Tuning a minibinder against YlbF

The target is YlbF from Eubacteriales, a cell fate regulator of the YheA/YmcA/DUF963 family. The site is a helical surface where aromatic and aliphatic side chains lie among glutamines and charged residues.

Target sequence: MAKIDAALDLCVELGKILSETEEFQKMKEAEANLLHGEEARALVEGLQALQMEIQKKKLAGLQLTEEDKKRMQETEAKALANPLVKASFEAHEKFQGVMSLVSTKIREGINSNSQQMPTDEEEEEDLN

Starting binder, 64 residues: SSSSGSSEELKAEVIMGFNLFFFLLRLQIQRAIADGDDEGLEELEEQMEQMQEERDEVIDWLDE

Computed backbone of the complex, before any changes:
């Protein structure tokens, strides 16, 4: 059995635990509430359309104008003023924070093997 | 240059834009899964990976 297979198995188990966290459950609940809110859903769809327009502009090699940035800010503010949209976005940000912590812990695990070989540290080979 | 907070504010605005984009993309992925749109799901997941790479590059650039 390859070490990568064991790591992938641990990732599945990690995913099961993550799906049981309050942060994930609240994110799922907020998304369900958003989908049942007709106005909130329309605001999100409007944001998605604007994001797609901006993405197509970037892929075409065009730069965002000041008008584009203003439209984005105004559209985002309007959508986030809706309590269901705001709740869903904030719950998503909280779960993103959980995933950031997970990534940090994985990096700590990788780095612990590097810390257990101090004779290599004099070269500073893990720089930039 | 002399505004000590401008680099931190720029980084925060860039991160917020990526977070909002990922939030919207996640909703689209959930829709594609519910609809059984395998082709759309594959395209959305590819877009997710591409944008995550761009976020990491931009953040590293801003931290230099």
């Amino acid at each position: 059995m390859a070490k990568i297979d064991a790591a992938l198995d641990l990732c599945v188990e990690l995913g099961k635990i993550l799906s049981e966290t309050e942060e994930f459950q609240k994110m799922k609940e907020a998304e369900a509430n958003l989908l049942h809110g007709e106005e909130a859903r329309a605001l999100v769809e409007g944001l998605q359309a604007l994001q797609m327009e901006i993405q197509k502009k970037k892929l075409a090699g065009l730069q965002l104008t000041e008008e584009d940035k203003k439209r984005m800010q105004e559209t985002e503010a309007k959508a986030l003023a809706n309590p269901l949209v705001k709740a869903s976005f904030e719950a998503h940000e909280k779960f993103q924070g959980v995933m950031s912590l997970v990534s940090t812990k994985i990096r700590e695990g990788i780095n612990s093997n590097s810390q257990q070989m101090p004779t290599d540290e004099e070269e500073e080979e893990d720089l930039n | 240059s002399s505004s000590s907070g401008s680099s931190e504010e720029l980084k925060a605005e860039v991160i917020m834009g990526f977070n909002l984009f990922f939030f919207l993309l996640r909703l689209q992925i959930q829709r594609a899964i519910a609809d059984g749109d395998d082709e759309g799901l594959e395209e959305l997941e590819e877009q997710m990976e591409q944008m995550q790479e761009e976020r990491d590059e931009v953040i590293d650039w801003l931290d230099e």

The structures and effects on binding described here all come from a structure prediction model, so treat them as plausible estimates rather than measurements.

The starting binder engages through its first helix. Its M16, L20 and F23 gather around target F89, with L20 also reaching E76 and F23 reaching S88 and H92. Binder F21, L24 and Q28 face the target stretch from V44 to Q51, while binder R26 meets target H92 and binder L27 meets target E31 and L34. Each variant is built from, and compared with, the best design so far, which I call the working design.

The first variant, M48→V in the binder's second helix, is predicted to be harmless but brings no gain. The methionine has no consistent contact with the target. The valine variant cannot be placed reliably, so there is little structure to interpret, and M48 stays.

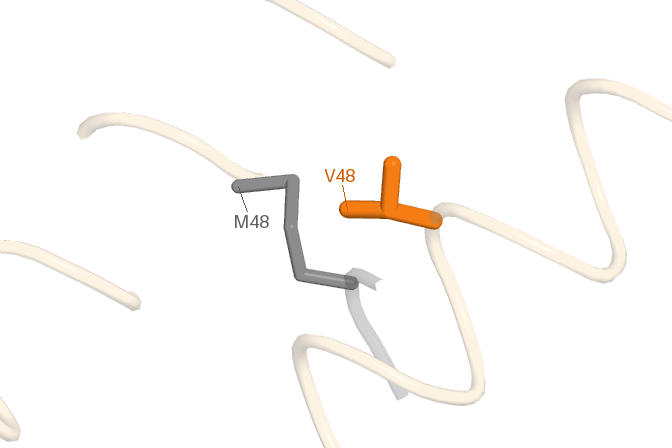
Binder M48→V, with no target residue near enough to draw; close-ups show the old side chain in gray, the new in orange and target residues in blue. Only one of the repeated predictions is pictured each time, with dashes for its possible hydrogen bonds; the text follows the consensus of the predictions, so the two can differ.

With R26→H in the first helix, the modelled interface improves. Arginine rests only against target H92, whereas histidine lies against both H92 and M27. A compact ring may fit between these neighbours better than a long, flexible cation. H26 joins the working design.

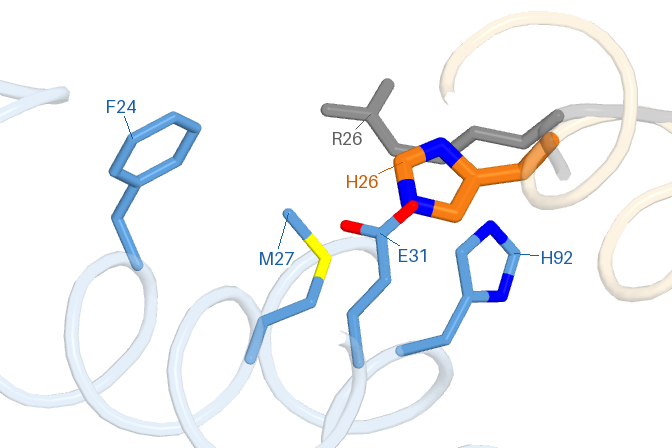
Binder R26→H with target F24, M27, E31 and H92.

Changing L24→T on the same helix is predicted to be very helpful. In the working design, leucine contacts target L47 and makes a backbone hydrogen bond to Q48. Threonine keeps both, adds packing against target Q48 and Q51, and hydrogen bonds to Q51. Its small, hydroxyl-bearing side chain probably suits a spot flanked by glutamine amides better than pure hydrocarbon does. T24 is carried forward.

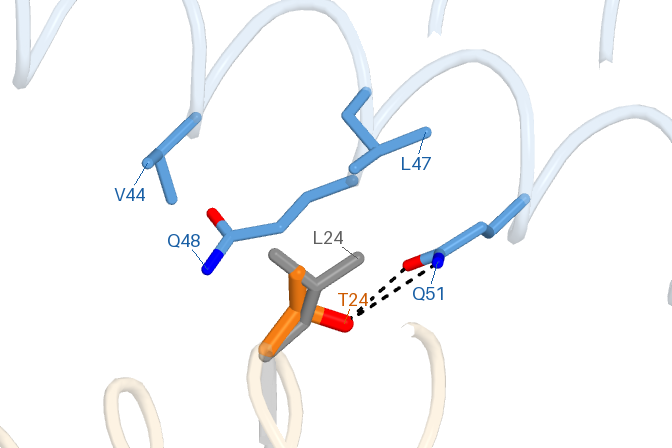
Binder L24→T with target V44, L47, Q48 and Q51.

Further along that helix, Q30→R makes the modelled interface deteriorate sharply. Glutamine only grazes target K28 and E31, and arginine forms a salt bridge with E31, but binder L27 loses its contact with target V44. That loss may contribute, although the contacts do not establish the cause. A new salt bridge evidently guarantees nothing, and this variant is dropped.

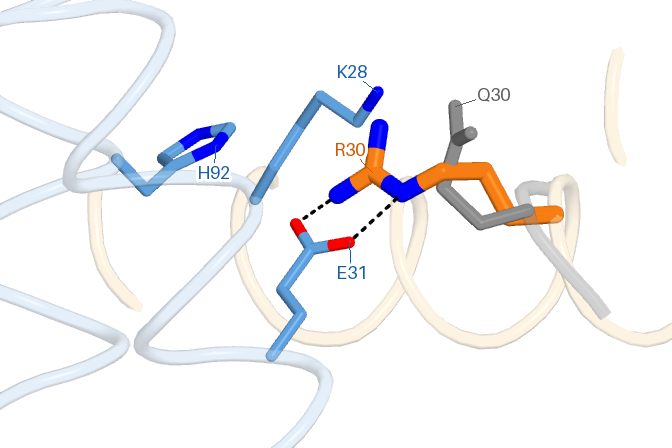
Binder Q30→R with target K28, E31 and H92.

The next variant combines M16→R, N19→Y, L20→R and L27→K, and is predicted to be very harmful. The binder adopts a different pose. Its positions 16, 19 and 20 all leave target F89: the arginines move to target E31, close to the like-charged K28, and the tyrosine goes to L34, R41, V44 and E45. Binder K27 ends up just brushing target E76. Replacing three hydrophobic side chains with charges plausibly removes what holds the original pose, though no one change can be blamed. None is kept.

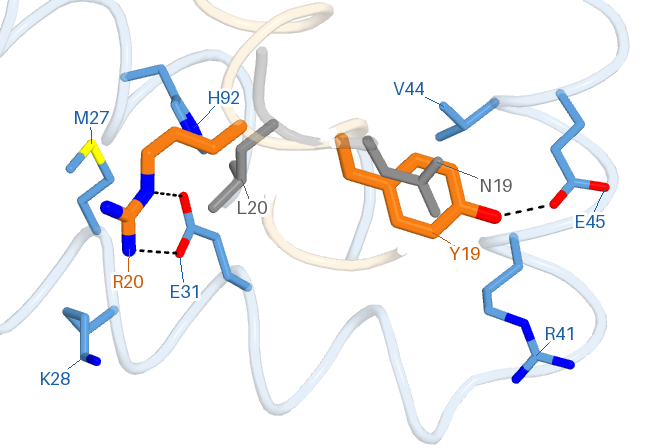
Binder L20→R and N19→Y, with the old binder laid onto the new pose, among target M27, K28, E31, R41, V44, E45 and H92.

Adding a hydroxyl through F21→Y in the first helix is predicted to be harmful. Both rings lie against target Q51, and the hydroxyl gains no hydrogen bond in this model. The contacts do not really explain the decline, and the working design is unchanged.

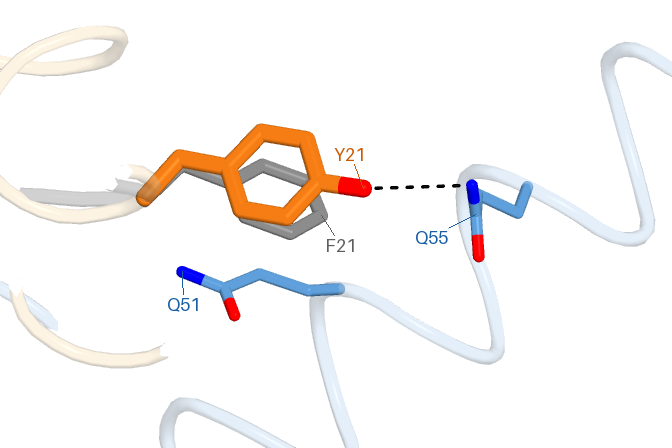
Binder F21→Y with target Q51 and Q55.

On the second helix, the charge reversal E54→R is predicted to be harmless. Glutamate forms a salt bridge with target K58, while arginine finds no lasting partner. That bridge seems to contribute little, as is common for ion pairs exposed to water. With no gain either, the change is not adopted.

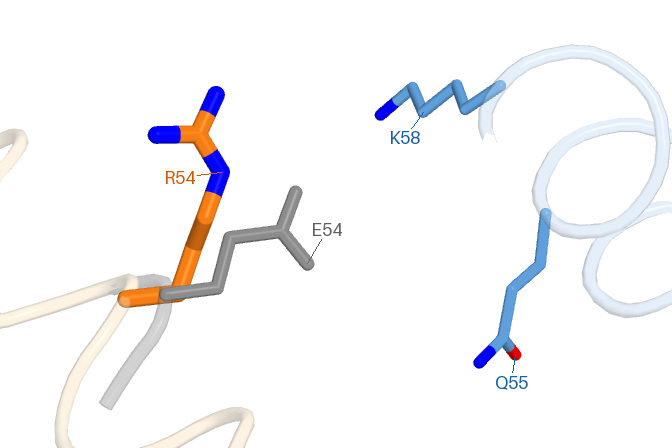
Binder E54→R with target Q55 and K58.

When N19→T, T24→H, H26→Q and R31→I are made together, the modelled interface deteriorates badly. In the working design, binder N19, T24 and H26 are modelled with hydrogen bonds to target E93, Q51 and E31 respectively, and binder R31 pairs with target E45. The variant has no dependable placement. Disturbing so many polar contacts along the first helix may be too much, but the effects cannot be separated, and all four changes are discarded.

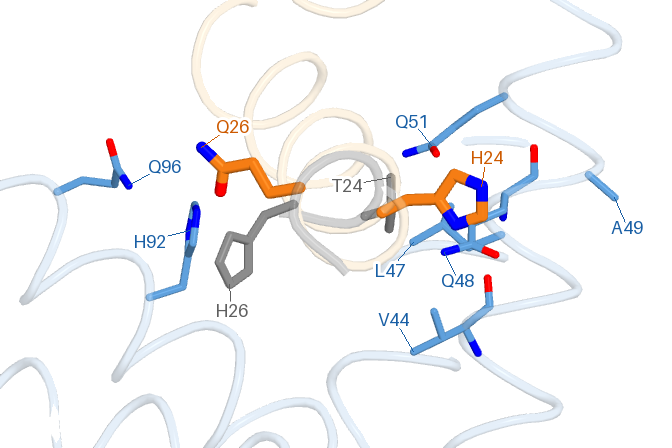
Binder T24→H and H26→Q, laid onto the earlier design's pose, with target V44, L47, Q48, A49, Q51, H92 and Q96.

The single change F23→L, in the middle of the binding face, is predicted to be very harmful. Phenylalanine nestles against target S88, F89 and H92, and with leucine the model no longer settles on a pose. Leucine is still hydrophobic, which suggests that the size or flat face of the ring matters beside these two target rings. F23 stays.

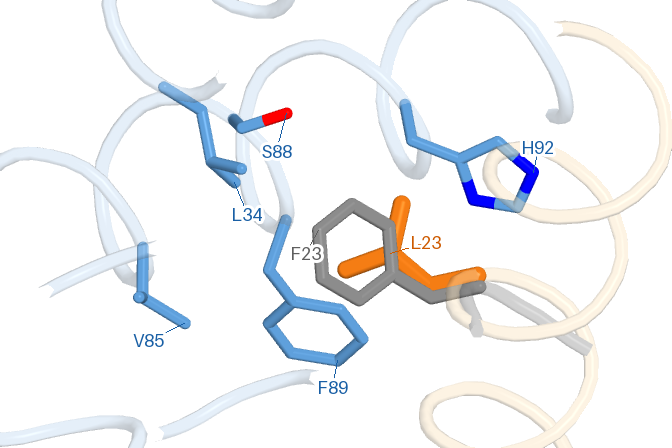
Binder F23→L, laid onto the earlier design's pose, with target L34, V85, S88, F89 and H92.

With F23→I, the modelled interface also deteriorates severely. The ring's contacts with target S88, F89 and H92 again give way to an uncertain placement. Two differently branched aliphatic side chains fare alike, strengthening the inference that this position needs an aromatic ring, and phenylalanine is retained.

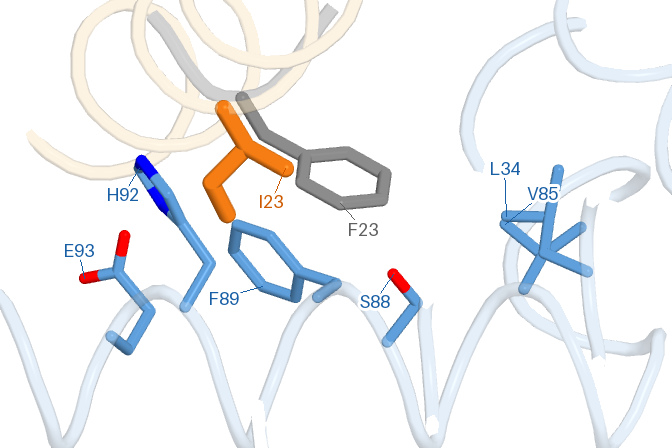
Binder F23→I, laid onto the earlier design's pose, with target L34, V85, S88, F89, H92 and E93.

One helical turn away, L20→F is predicted to be strongly harmful. Phenylalanine keeps leucine's contacts with target E76, L80 and F89 and adds L47, while the salt bridge from binder E54 to target K58 disappears. Losing that bridge was harmless earlier, so a likelier explanation is that the bulkier ring disturbs how the binder sits. L20 stays.

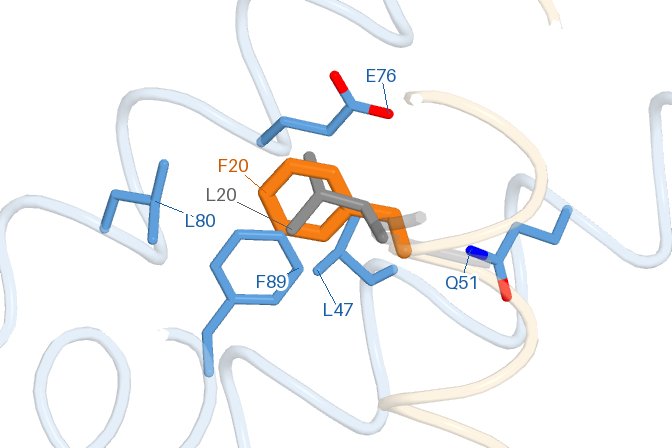
Binder L20→F with target L47, Q51, E76, L80 and F89.

The next variant carries N19→K, F21→Y, Q30→R and E54→Q, and the modelled interface improves. Binder K19 still lies against target F89 and E93, with a salt bridge to E93 replacing asparagine's hydrogen bond. Binder Y21 now hydrogen bonds to the backbone of target Q51. Binder R30 pairs with target E31 and contacts M27, while binder Q54 gives up the bridge to target K58 and only skims Q55 and K58.

All four changes enter the working design. F21→Y and Q30→R were each predicted to be harmful alone, and binder L27 again loses target V44, so that loss is not decisive by itself. The effects may depend on context, or the other changes may outweigh them. It is tempting to credit K19, but no variant isolates it.

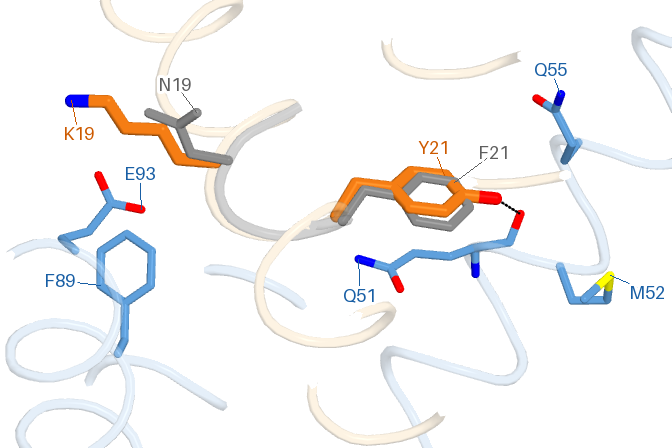
Binder N19→K and F21→Y with target Q51, M52, Q55, F89 and E93.

Making Q47→E in the second helix leaves the modelled interface about as good as before. Glutamine rests against target M52, whereas glutamate has only a glancing contact with Q55. The M52 contact therefore looks dispensable, but there is no gain and Q47 remains.

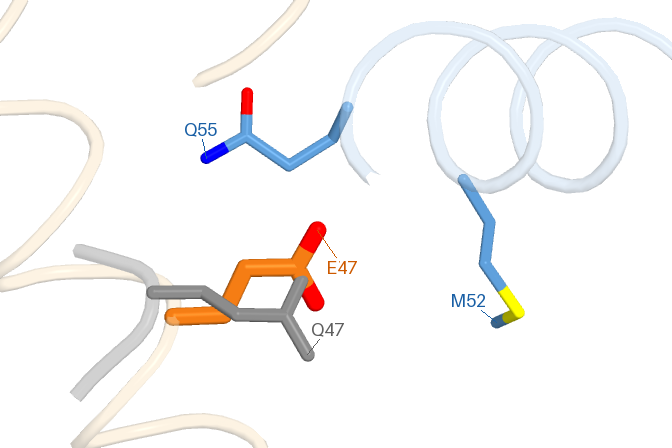
Binder Q47→E with target M52 and Q55.

Together, K19→R, F23→M, L27→A and R30→Q are predicted to be very harmful. These positions supply the salt bridges to target E93 and E31, further packing against E31, and the ring beside target F89 and H92. The variant cannot be positioned with confidence. Losing F23 could be enough, given the earlier single changes there, although the other three may contribute. The set is rejected.

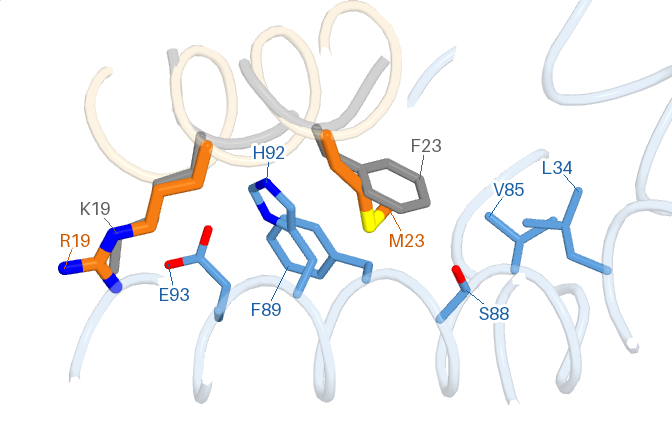
Binder F23→M and K19→R, laid onto the earlier design's pose, with target L34, V85, S88, F89, H92 and E93.

When L20→F is made in the current working design, the modelled interface deteriorates steeply. As before, the ring adds target L47 to leucine's contacts with E76, L80 and F89. This time the contact lost elsewhere is the hydrogen bond from binder Y21 to the backbone of target Q51. A loss elsewhere in both backgrounds fits the idea that extra bulk nudges the binder out of place, and leucine is kept.

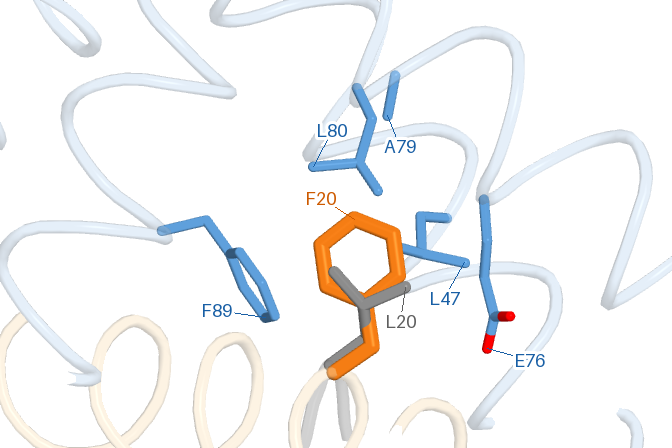
Binder L20→F with target L47, E76, A79, L80 and F89.

A variant with K19→N, Y21→F, R31→A and Q50→L is predicted to be harmful. Binder positions 19 and 21 keep their packing but lose the salt bridge to target E93 and the hydrogen bond to the Q51 backbone. Meanwhile, alanine removes a positive charge near target R41, leucine firms up a faint contact with target L59, and binder E13 gains a hydrogen bond to target Q73. The polar losses may outweigh these gains, though the changes are not tested separately here. None is carried forward.

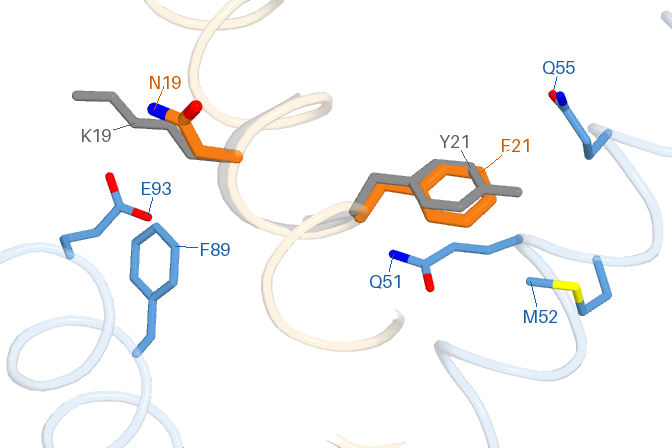
Binder Y21→F and K19→N with target Q51, M52, Q55, F89 and E93.

On its own, R31→V in the first helix is predicted to be harmless, with no clear benefit. Valine removes the like-charge encounter with target R41 and contacts target L35, as binder L27 now does too. However, binder R30 comes close to the positive target K28. These effects may cancel, or the position may matter little, and R31 stays.

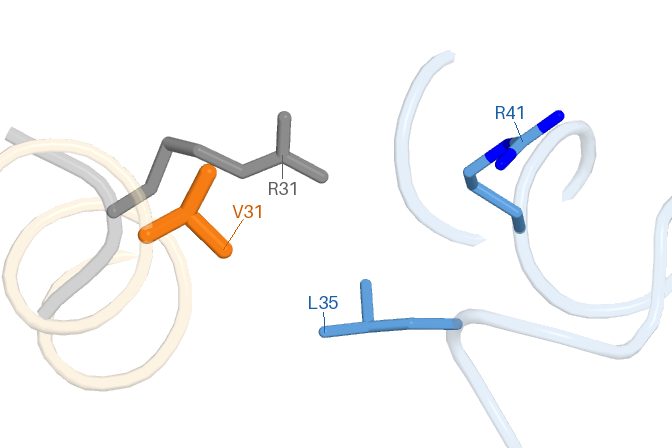
Binder R31→V with target L35 and R41.

The best design overall is the working design carrying N19→K, F21→Y, L24→T, R26→H, Q30→R and E54→Q. Its modelled interface is greatly improved over the start and is predicted with confidence.

Final binder sequence: SSSSGSSEELKAEVIMGFKLYFFTLHLQIRRAIADGDDEGLEELEEQMEQMQEQRDEVIDWLDE

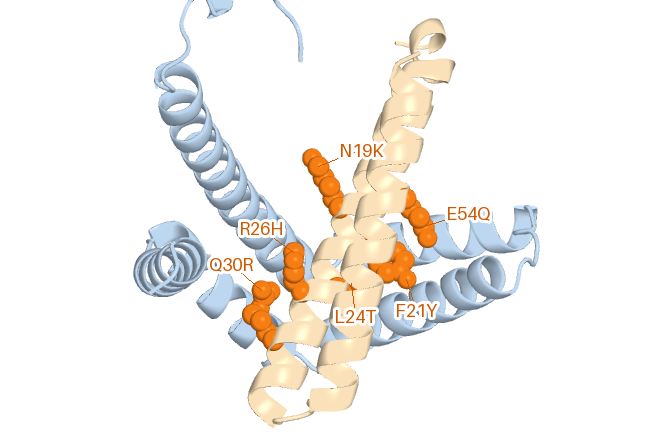
The whole final complex, with the target in pale blue, the binder in pale orange and side chains that differ from the start as orange spheres.

What the predictions favor against this target is one binder helix with a closely fitted hydrophobic centre. Keep phenylalanine at binder position 23, against target S88, F89 and H92, and leucine at 20, against target E76, L80 and F89, with binder M16 alongside. Position 24 does better with a small polar threonine facing target Q48 and Q51, and position 26 with a compact histidine, which hydrogen bonds to target H92 in the final model. Single changes support the choices at 20, 23, 24 and 26.

Around that centre, the predictions favor binder K19 and R30 opposite target E93 and E31, and Y21 reaching the backbone of target Q51, but only as a set that includes Q54. Binder positions 31, 47, 48 and 54 tolerate the single changes tried. Avoid aliphatic replacements at 23, a bulky ring at 20, and putting charges at 16, 20 and 27 together, and do not assume that one extra contact or salt bridge will improve predicted binding.